The binder covered one face of a β-sheet in bacterial pantoate--beta-alanine ligase (AMP-forming), together with a neighbouring loop and the end of the chain. This surface mixed exposed hydrophobic side chains with scattered charges.

Target sequence: MSSRNVYLSPEQRAQSTVLYRALQRAKALVESGERDARKIIAEMQQLIATASEAKIDYIEIVSTKDLQPIERLDGQVLIALAVYFGKARLIDNIILEISGAHVREIAALP

Starting binder: MSASEELKDLAQKDLSPEEFKKEFKKIAKKYGVKRIKIYFDAMNPETKSAFIKSGNFKKILKKI

A model of the two together, with the target as the first chain:
């Protein structure tokens, strides 16, 4: 559930782009051939850590079919995170379809 | 049936709050509470609206 009505300070608002940037970093890694979920999550964690106000609720890479964690990215995967800025809980995700070397971003879960 | 399909089916049913909670707990037990939380965060707008209208969305997540 999005907490759209919770107030962000100006500093927290400026830092909130880090969610989008972490997802774009993950996408870039997958496009470059990375398939190890732990390595991708670690890169996202490092980027989020640059936002001093951010507190991670979760960062996960899961199969869209059963929402279970995956170790090696293949097929349709959801890369998702939730991050607290004070009481505000912000969420973002991307879905990638991976078939061999081919990678494509999909707009939303069905 | 996948977790997302089961949750989508549940969200579209006309259930009392107690019936909804019972069915939701079965799905949460099957797939794990953390997996369900991730689904709710990534939920498409139509399904999210149905869960919000039910009035039980936040309470259920808190209890599981």
């Amino acid at each position: 559930m999005s907490s759209r009505n919770v107030y962000l300070s100006p500093e927290q608002r400026a830092q909130s782009t880090v969610l989008y940037r972490a997802l774009q970093r993950a996408k870039a890694l997958v496009e470059s051939g990375e398939r190890d979920a732990r390595k991708i999550i670690a890169e996202m964690q490092q980027l989020i850590a640059t936002a001093s106000e951010a507190k991670i609720d979760y960062i996960e890479i899961v199969s869209t079919k059963d929402l279970q964690p995956i170790e090696r990215l293949d097929g349709q995967v959801l890369i998702a995170l939730a991050v607290y800025f004070g009481k505000a809980r912000l969420i973002d995700n991307i879905i990638l379809e991976i078939s061999g070397a081919h990678v494509r971003e999909i707009a939303a879960l069905p | 049936m996948s977790a997302s399909e089961e949750l989508k089916d549940l969200a579209q049913k006309d259930l009392s709050p107690e019936e909804f909670k019972k069915e939701f707990k079965k799905i949460a037990k099957k797939y794990g509470v953390k997996r369900i939380k991730i689904y709710f965060d990534a939920m498409n707008p139509e399904t999210k609206s149905a869960f919000i209208k039910s009035g039980n969305f936040k309470k259920i997540l808190k209890k599981i």

The binder's third helix lay across the sheet, running from the target's Glu60 past Tyr58 towards Leu78 and Ile91, with Asp57 and Arg89 alongside. Its first two helices met the target loop spanning Lys65 to Gln68. All structures and outcomes here were computed, and none was tested by experiment. Each variant was compared with its parent, the best design up to that point.

## Variant 1: positions 31, 35 and 36

The edits were p.Tyr31Phe, p.Arg35Lys and p.Ile36Lys. In the second helix, Tyr31 had a backbone hydrogen bond with the target's Gln68. In the third, Arg35 formed a salt bridge with the target's Glu60 and lay against Leu67, Gln68 and Pro69, while Ile36 made no lasting contact.

With these edits, the complex was predicted to be less stable. The binder could not be placed reliably, leaving no new contacts to interpret and no way to apportion blame.

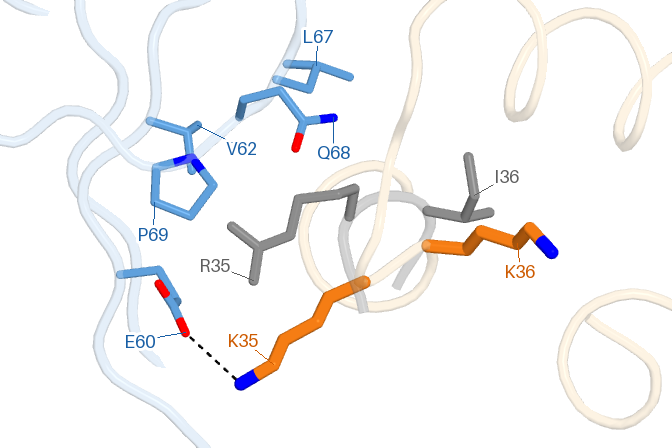
The edits p.Arg35Lys and p.Ile36Lys near target Glu60, Leu67 and Gln68, with old side chains in gray, new ones in orange and target residues in blue. Throughout, dashed lines are the polar contacts of just the one model drawn; the text goes by what most predictions agree on, which may be fewer bonds.

## Variant 2: position 3

The single edit p.Ala3Arg replaced a first-helix alanine that rested on the target's Leu67. Through this change, the binder's predicted affinity fell.

No dependable binding mode emerged. A long, charged side chain may have been hard to accommodate where a methyl group had met a leucine.

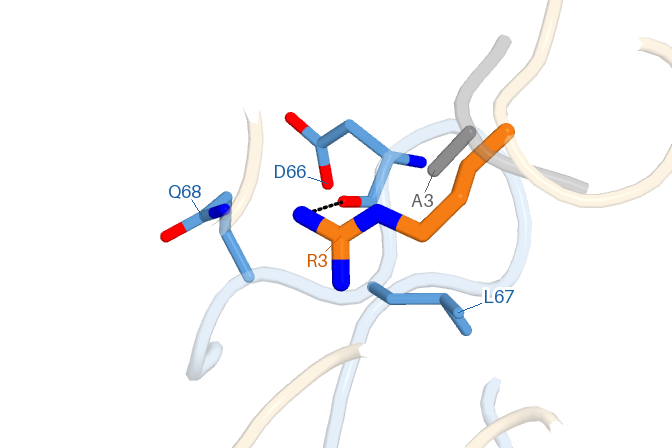
The edit p.Ala3Arg beside target Asp66, Leu67 and Gln68.

## Variant 3: position 54

The edit p.Ser54Asn altered a binder loop residue that had no persistent contact with the target. It was likely an improvement, by the prediction, and the variant became the parent.

Asn54 also stayed clear of the target, so the contacts did not explain the gain.

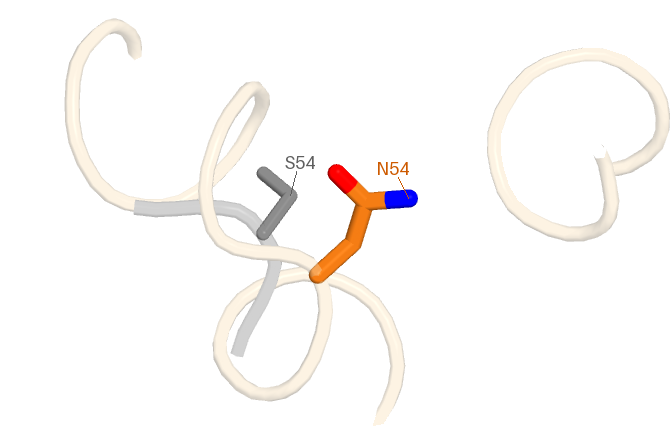
The edit p.Ser54Asn, with the old binder laid onto the new pose and no target residue near enough to draw.

## Variant 4: positions 3, 35 and 41

This variant combined p.Ala3Pro, p.Arg35Ile and p.Asp41Asn. Ala3 grazed the target's Lys65 and Leu67, and Arg35 still bridged to Glu60 beside the target loop. Asp41, in the third helix, hydrogen-bonded to the target's Tyr58, formed a salt bridge with Arg89 and lay against Ile91.

Once the binder acquired these edits, the modelled complex was less stable, and its arrangement became uncertain. Asparagine would have given up the charge pairing with Arg89, although either other edit could also have contributed.

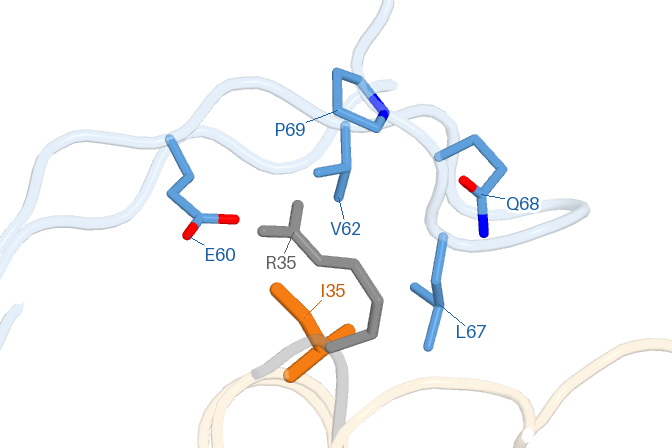
The edit p.Arg35Ile near target Glu60, Val62 and Leu67.

## Variant 5: position 35

The edit p.Arg35Gly removed the side chain that paired with the target's Glu60 and stretched along Leu67, Gln68 and Pro69. With this modification, predicted affinity rose, and the glycine was carried forward.

Gly35 only brushed Leu67. Further along the binder, Ala42 gained contact with the target's Asn93 and Leu109, while Asn44 lost a hydrogen bond to the backbone of Leu109. Glycine usually costs helix stability, so the gain suggested that bulk here had hindered the helix from settling. The salt bridge may have been dispensable because the binder's Lys34 also paired with Glu60.

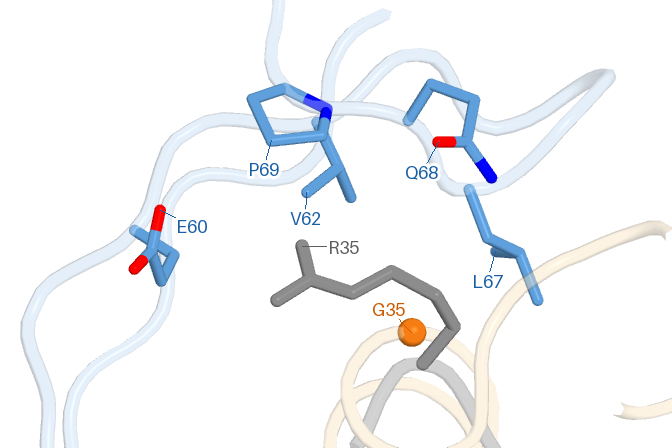
The edit p.Arg35Gly opposite target Glu60, Val62, Leu67, Gln68 and Pro69.

## Variant 6: positions 27, 36 and 39

Leucines were introduced by p.Ile27Leu, p.Ile36Leu and p.Tyr39Leu. Ile27, in the second helix, had no regular target partner. In the third, Ile36 skimmed the target's Leu67, and Tyr39 lay against Leu67 and Leu109. The set was a predicted improvement and became the parent.

Leu27 remained off the interface, Leu36 still skimmed Leu67, and Leu39 retained only Leu67. The binder's Tyr31 now also leaned on Leu67, while Ala42 lost Asn93 and Leu109. A better fit around Leu67, or leucine's strong preference for helices, might have accounted for the gain, but no edit was isolated.

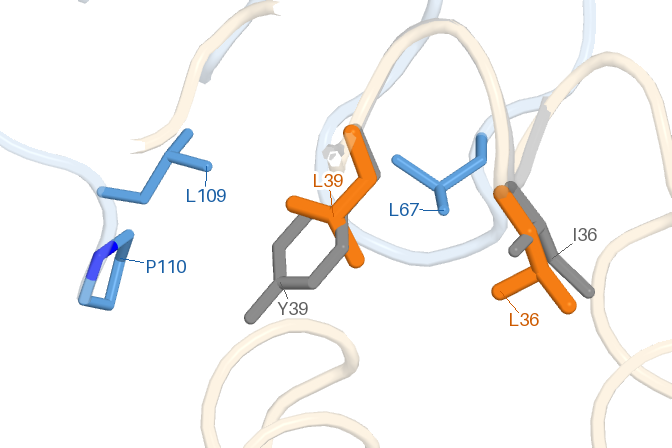
The edits p.Tyr39Leu and p.Ile36Leu with target Leu67, Leu109 and Pro110.

## Variant 7: positions 5, 41 and 42

Next came p.Glu5Phe, p.Asp41Asn and p.Ala42Asn. Glu5, in the first helix, did not engage the target. Asp41 held the target's Tyr58, Arg89 and Ile91, and Ala42 sat against Leu78.

With these edits, the complex was expected to be much less stable, and the binder had no well-defined position. Neutralising Asp41 and putting a larger, polar group against Leu78 were both plausible causes.

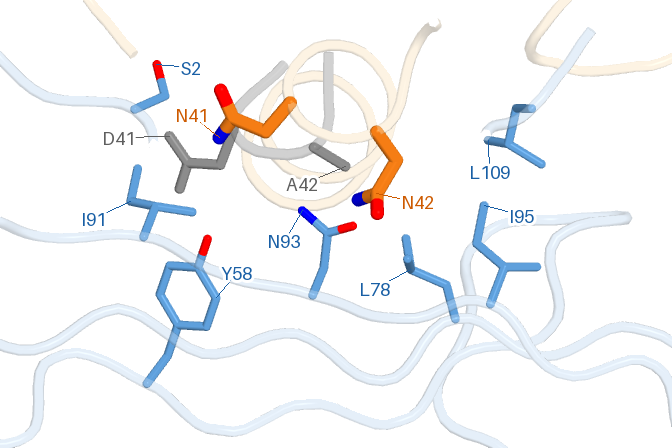
The edits p.Ala42Asn and p.Asp41Asn near target Tyr58, Leu78, Ile91 and Asn93.

## Variant 8: positions 3, 41 and 48

The edits were p.Ala3Gly, p.Asp41Phe and p.Lys48Leu. Ala3 touched the target's Leu67, Asp41 linked Tyr58 and Arg89, and Lys48, in the fourth helix, just reached Ile91. Through these changes, computed affinity fell sharply.

No trustworthy complex was obtained. Phenylalanine could have supplied neither the hydrogen bond nor the charge of Asp41, and glycine would have removed the methyl group facing Leu67, but these effects could not be separated.

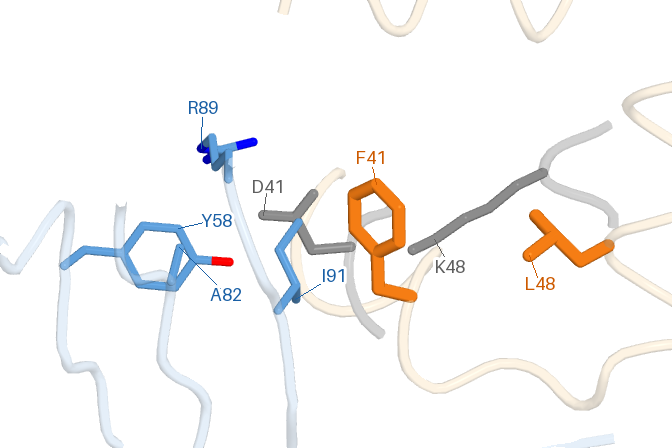
The edits p.Asp41Phe and p.Lys48Leu beside target Tyr58, Arg89 and Ile91.

## Variant 9: positions 36, 37 and 39

The third helix received p.Leu36Val, p.Lys37Ala and p.Leu39Met. Leu36 lightly touched the target's Leu67, and Leu39 met it more fully. Lys37 formed a salt bridge with the target's Asp57, though it also lay near the like-charged Arg89. Together, the edits were a large predicted setback.

Val36 kept the light contact, Met39 reached both Leu67 and Leu109, and the binder's Lys8 met the target's Pro110. Ala37, however, lost touch with the target. The Asp57 pairing may have been worth more than relief from Arg89 repulsion, though valine's poor helix propensity could also have mattered.

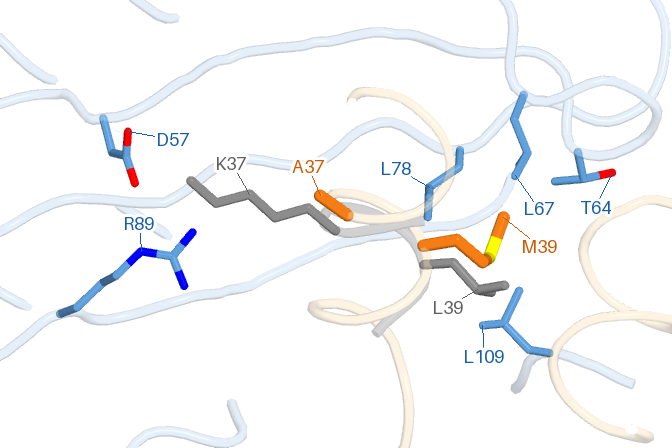
The edits p.Leu39Met and p.Lys37Ala with target Asp57, Leu67, Arg89 and Leu109.

## Variant 10: positions 35, 36 and 41

This variant carried p.Gly35Val, p.Leu36Val and p.Asp41Thr. Gly35 and Leu36 both lay at the fringe of the target's Leu67, while Asp41 engaged Tyr58, Arg89 and Ile91.

Given these edits, the predicted complex was far less stable, and the binder's placement was unresolved. Each new residue was β-branched, which tends to disfavour a helix. Renewed bulk at position 35 and loss of the aspartate's charge were further possible causes.

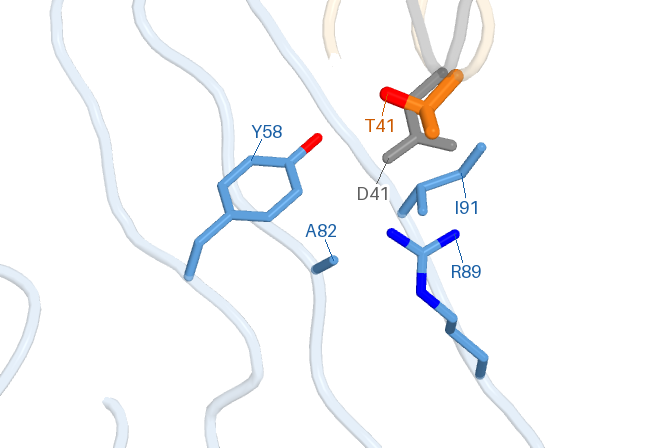
The edit p.Asp41Thr near target Tyr58, Arg89 and Ile91, with the variant laid onto the earlier design's pose.

## Variant 11: position 51

The edit p.Phe51Met changed a fourth-helix residue that made no sustained contact with the target. It raised the binder's predicted affinity, and this variant became the parent.

Met51 likewise stayed away from the interface. The flexible side chain may have suited the binder's own packing, but the target contacts offered no explanation.

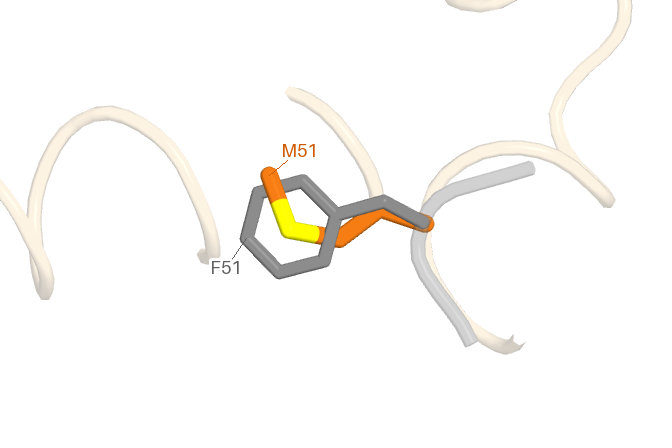
The edit p.Phe51Met, with no target residue close enough to draw.

## Variant 12: position 38

The edit p.Ile38Gln fell in the middle of the third helix, where isoleucine nestled against the target's Tyr58, Glu60 and Leu78. The prediction made it a major setback.

Gln38 hydrogen-bonded to Tyr58 and Glu60 and contacted Ala80, but no longer Leu78. New hydrogen bonds to the target backbone also appeared, from Ala3 to Lys65, Lys8 to Pro110 and Ala42 to Leu109. Meanwhile, Tyr31 lost its bond with Gln68, and Lys37 moved away from Asp57 and Arg89. The binder seemed to have shifted, and the added polar bonds apparently could not replace a well-fitted hydrophobic side chain.

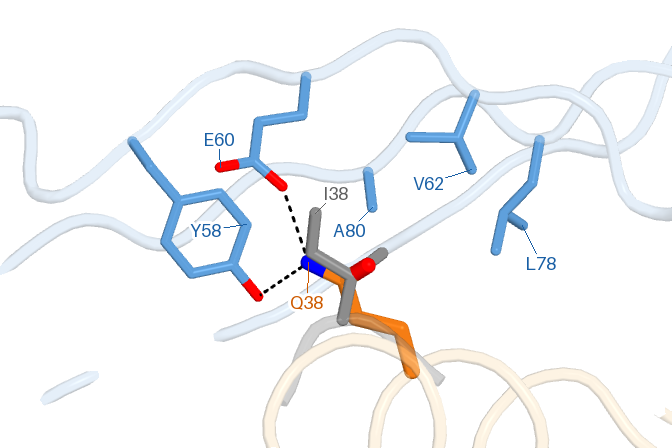
The edit p.Ile38Gln among target Tyr58, Glu60, Leu78 and Ala80.

## Variant 13: positions 30, 34 and 42

The edits were p.Lys30Glu, p.Lys34Arg and p.Ala42Asp. Lys30, in the second helix, glanced off the target's Asp66 and Gln68. Lys34 lay along the target's Tyr58 and paired with Glu60, and Ala42 faced Leu78. With all three in place, the modelled complex was much less stable.

Glu30 only grazed Gln68, Arg34 kept the salt bridge but left Tyr58, and Asp42 exchanged Leu78 for a hydrogen bond to the target's Asn93. The binder's Asp41 drew closer to Tyr58, but Ala3 lost Leu67 and Ile38 lost Leu78. A carboxylate beside Leu78 may have disrupted the hydrophobic seating, and Glu30 may have been repelled by Asp66.

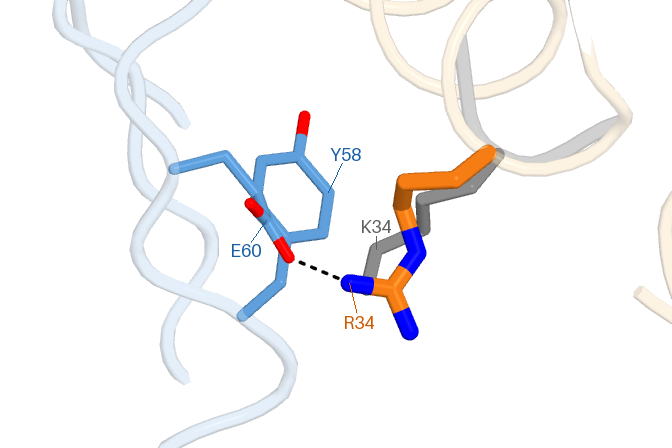
The edit p.Lys34Arg beside target Tyr58 and Glu60.

## Variant 14: positions 31, 37 and 42

Here the edits were p.Tyr31Arg, p.Lys37Ile and p.Ala42Gly. Tyr31 covered the target's Asp66 and Leu67 and had its backbone hydrogen bond with Gln68. Lys37 paired with Asp57, and Ala42 touched Leu78. Through these edits, predicted affinity dropped steeply.

Arg31 kept the Gln68 bond and added one to the target's Lys65 backbone, but lost the ring's packing. Ile37 only brushed the target's Tyr58 and Arg89, and Gly42 just reached Asn93. Ala3 also left Leu67, and Lys34 left Tyr58. The penalty could have been shared between lost packing and the missing salt bridge.

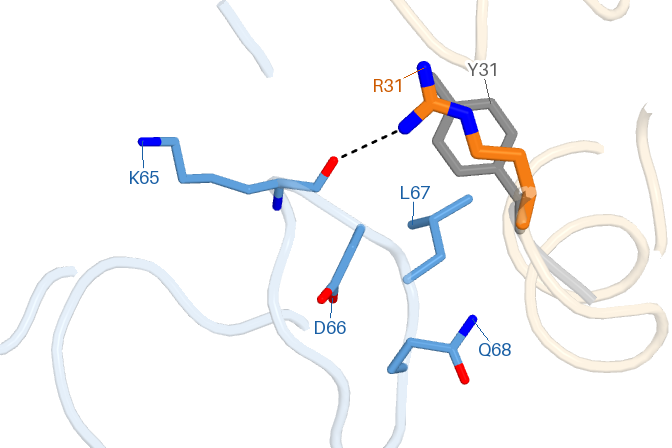
The edit p.Tyr31Arg against target Lys65, Asp66, Leu67 and Gln68.

## Variant 15: position 38

The edit p.Ile38Leu substituted an isomer for the residue seated against the target's Tyr58, Glu60 and Leu78. It was predicted to be a large setback.

Leu38 retained Tyr58 and Glu60 but reached Val62 instead of Leu78, and the binder's Lys34 slipped off Tyr58. Since both glutamine and leucine lost Leu78, the site appeared to require isoleucine's shape as well as its hydrophobicity.

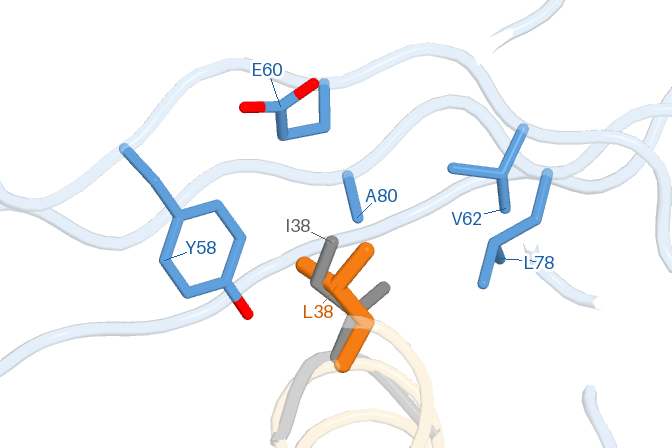
The edit p.Ile38Leu among target Tyr58, Glu60, Val62 and Leu78.

## Variant 16: position 35

The edit p.Gly35Lys put a long, basic side chain where glycine had only skimmed the target's Leu67. With lysine there, the complex was predicted to be far less stable.

Lys35 formed a salt bridge with the target's Glu60 and lay against Val62 and Leu67, but the binder's Tyr31 lost its hydrogen bond with Gln68. As with the original arginine, filling this space probably compromised the surrounding fit. The isoleucine and valine variants were consistent with that reading, although they carried other edits.

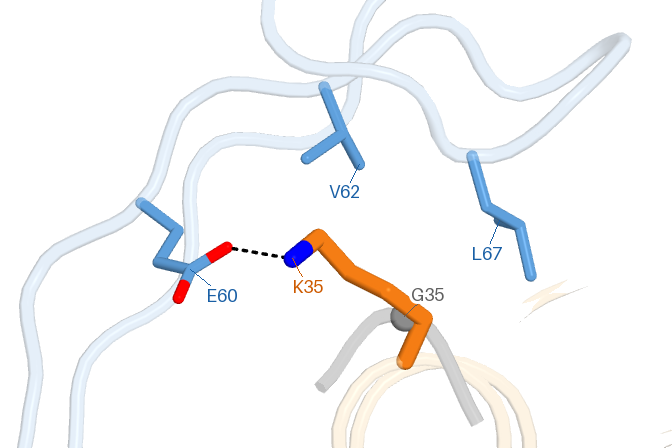
The edit p.Gly35Lys near target Glu60, Val62 and Leu67.

## What the target wanted

The best design was variant 11, which carried p.Ile27Leu, p.Arg35Gly, p.Ile36Leu, p.Tyr39Leu, p.Phe51Met and p.Ser54Asn. It was predicted to bind far better than the starting design, with a confidently modelled interface.

Final binder: MSASEELKDLAQKDLSPEEFKKEFKKLAKKYGVKGLKILFDAMNPETKSAMIKNGNFKKILKKI

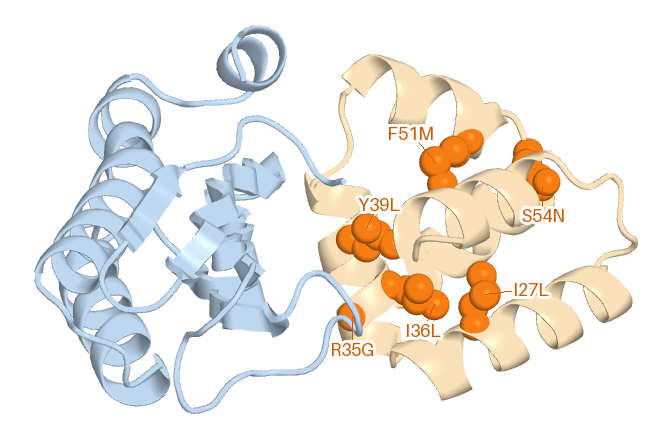
The whole final complex, with the target in pale blue, the binder in pale orange and side chains that differ from the start as orange spheres.

The predictions favored a closely seated third helix. The clearest evidence, from single edits, supported isoleucine at binder position 38, against the target's Tyr58, Glu60 and Leu78, and glycine at position 35. Around the target's Leu67, the preferred design placed a small Ala3, an aromatic Tyr31 and an aliphatic Leu39, while Ala42 offered a small nonpolar surface to Leu78.

Complementary charges flanked this packing: binder Lys34 with target Glu60, Lys37 with Asp57, and Asp41 with Arg89, the aspartate also hydrogen-bonding to Tyr58. Every variant lacking Asp41 lost a reliable binding mode, but positions 31, 34, 37, 39, 41 and 42 were only changed alongside others, so their individual preferences remained inferences. Away from the interface, Met51 and Asn54 were favored for reasons the contacts did not reveal.

The predictions argued against long basic side chains at positions 3 and 35, a polar or differently branched residue at 38 and, more tentatively, polar groups at 42 or loss of charge at 37 and 41. Above all, they disfavored extra hydrogen bonds or salt bridges gained at the expense of the existing fit.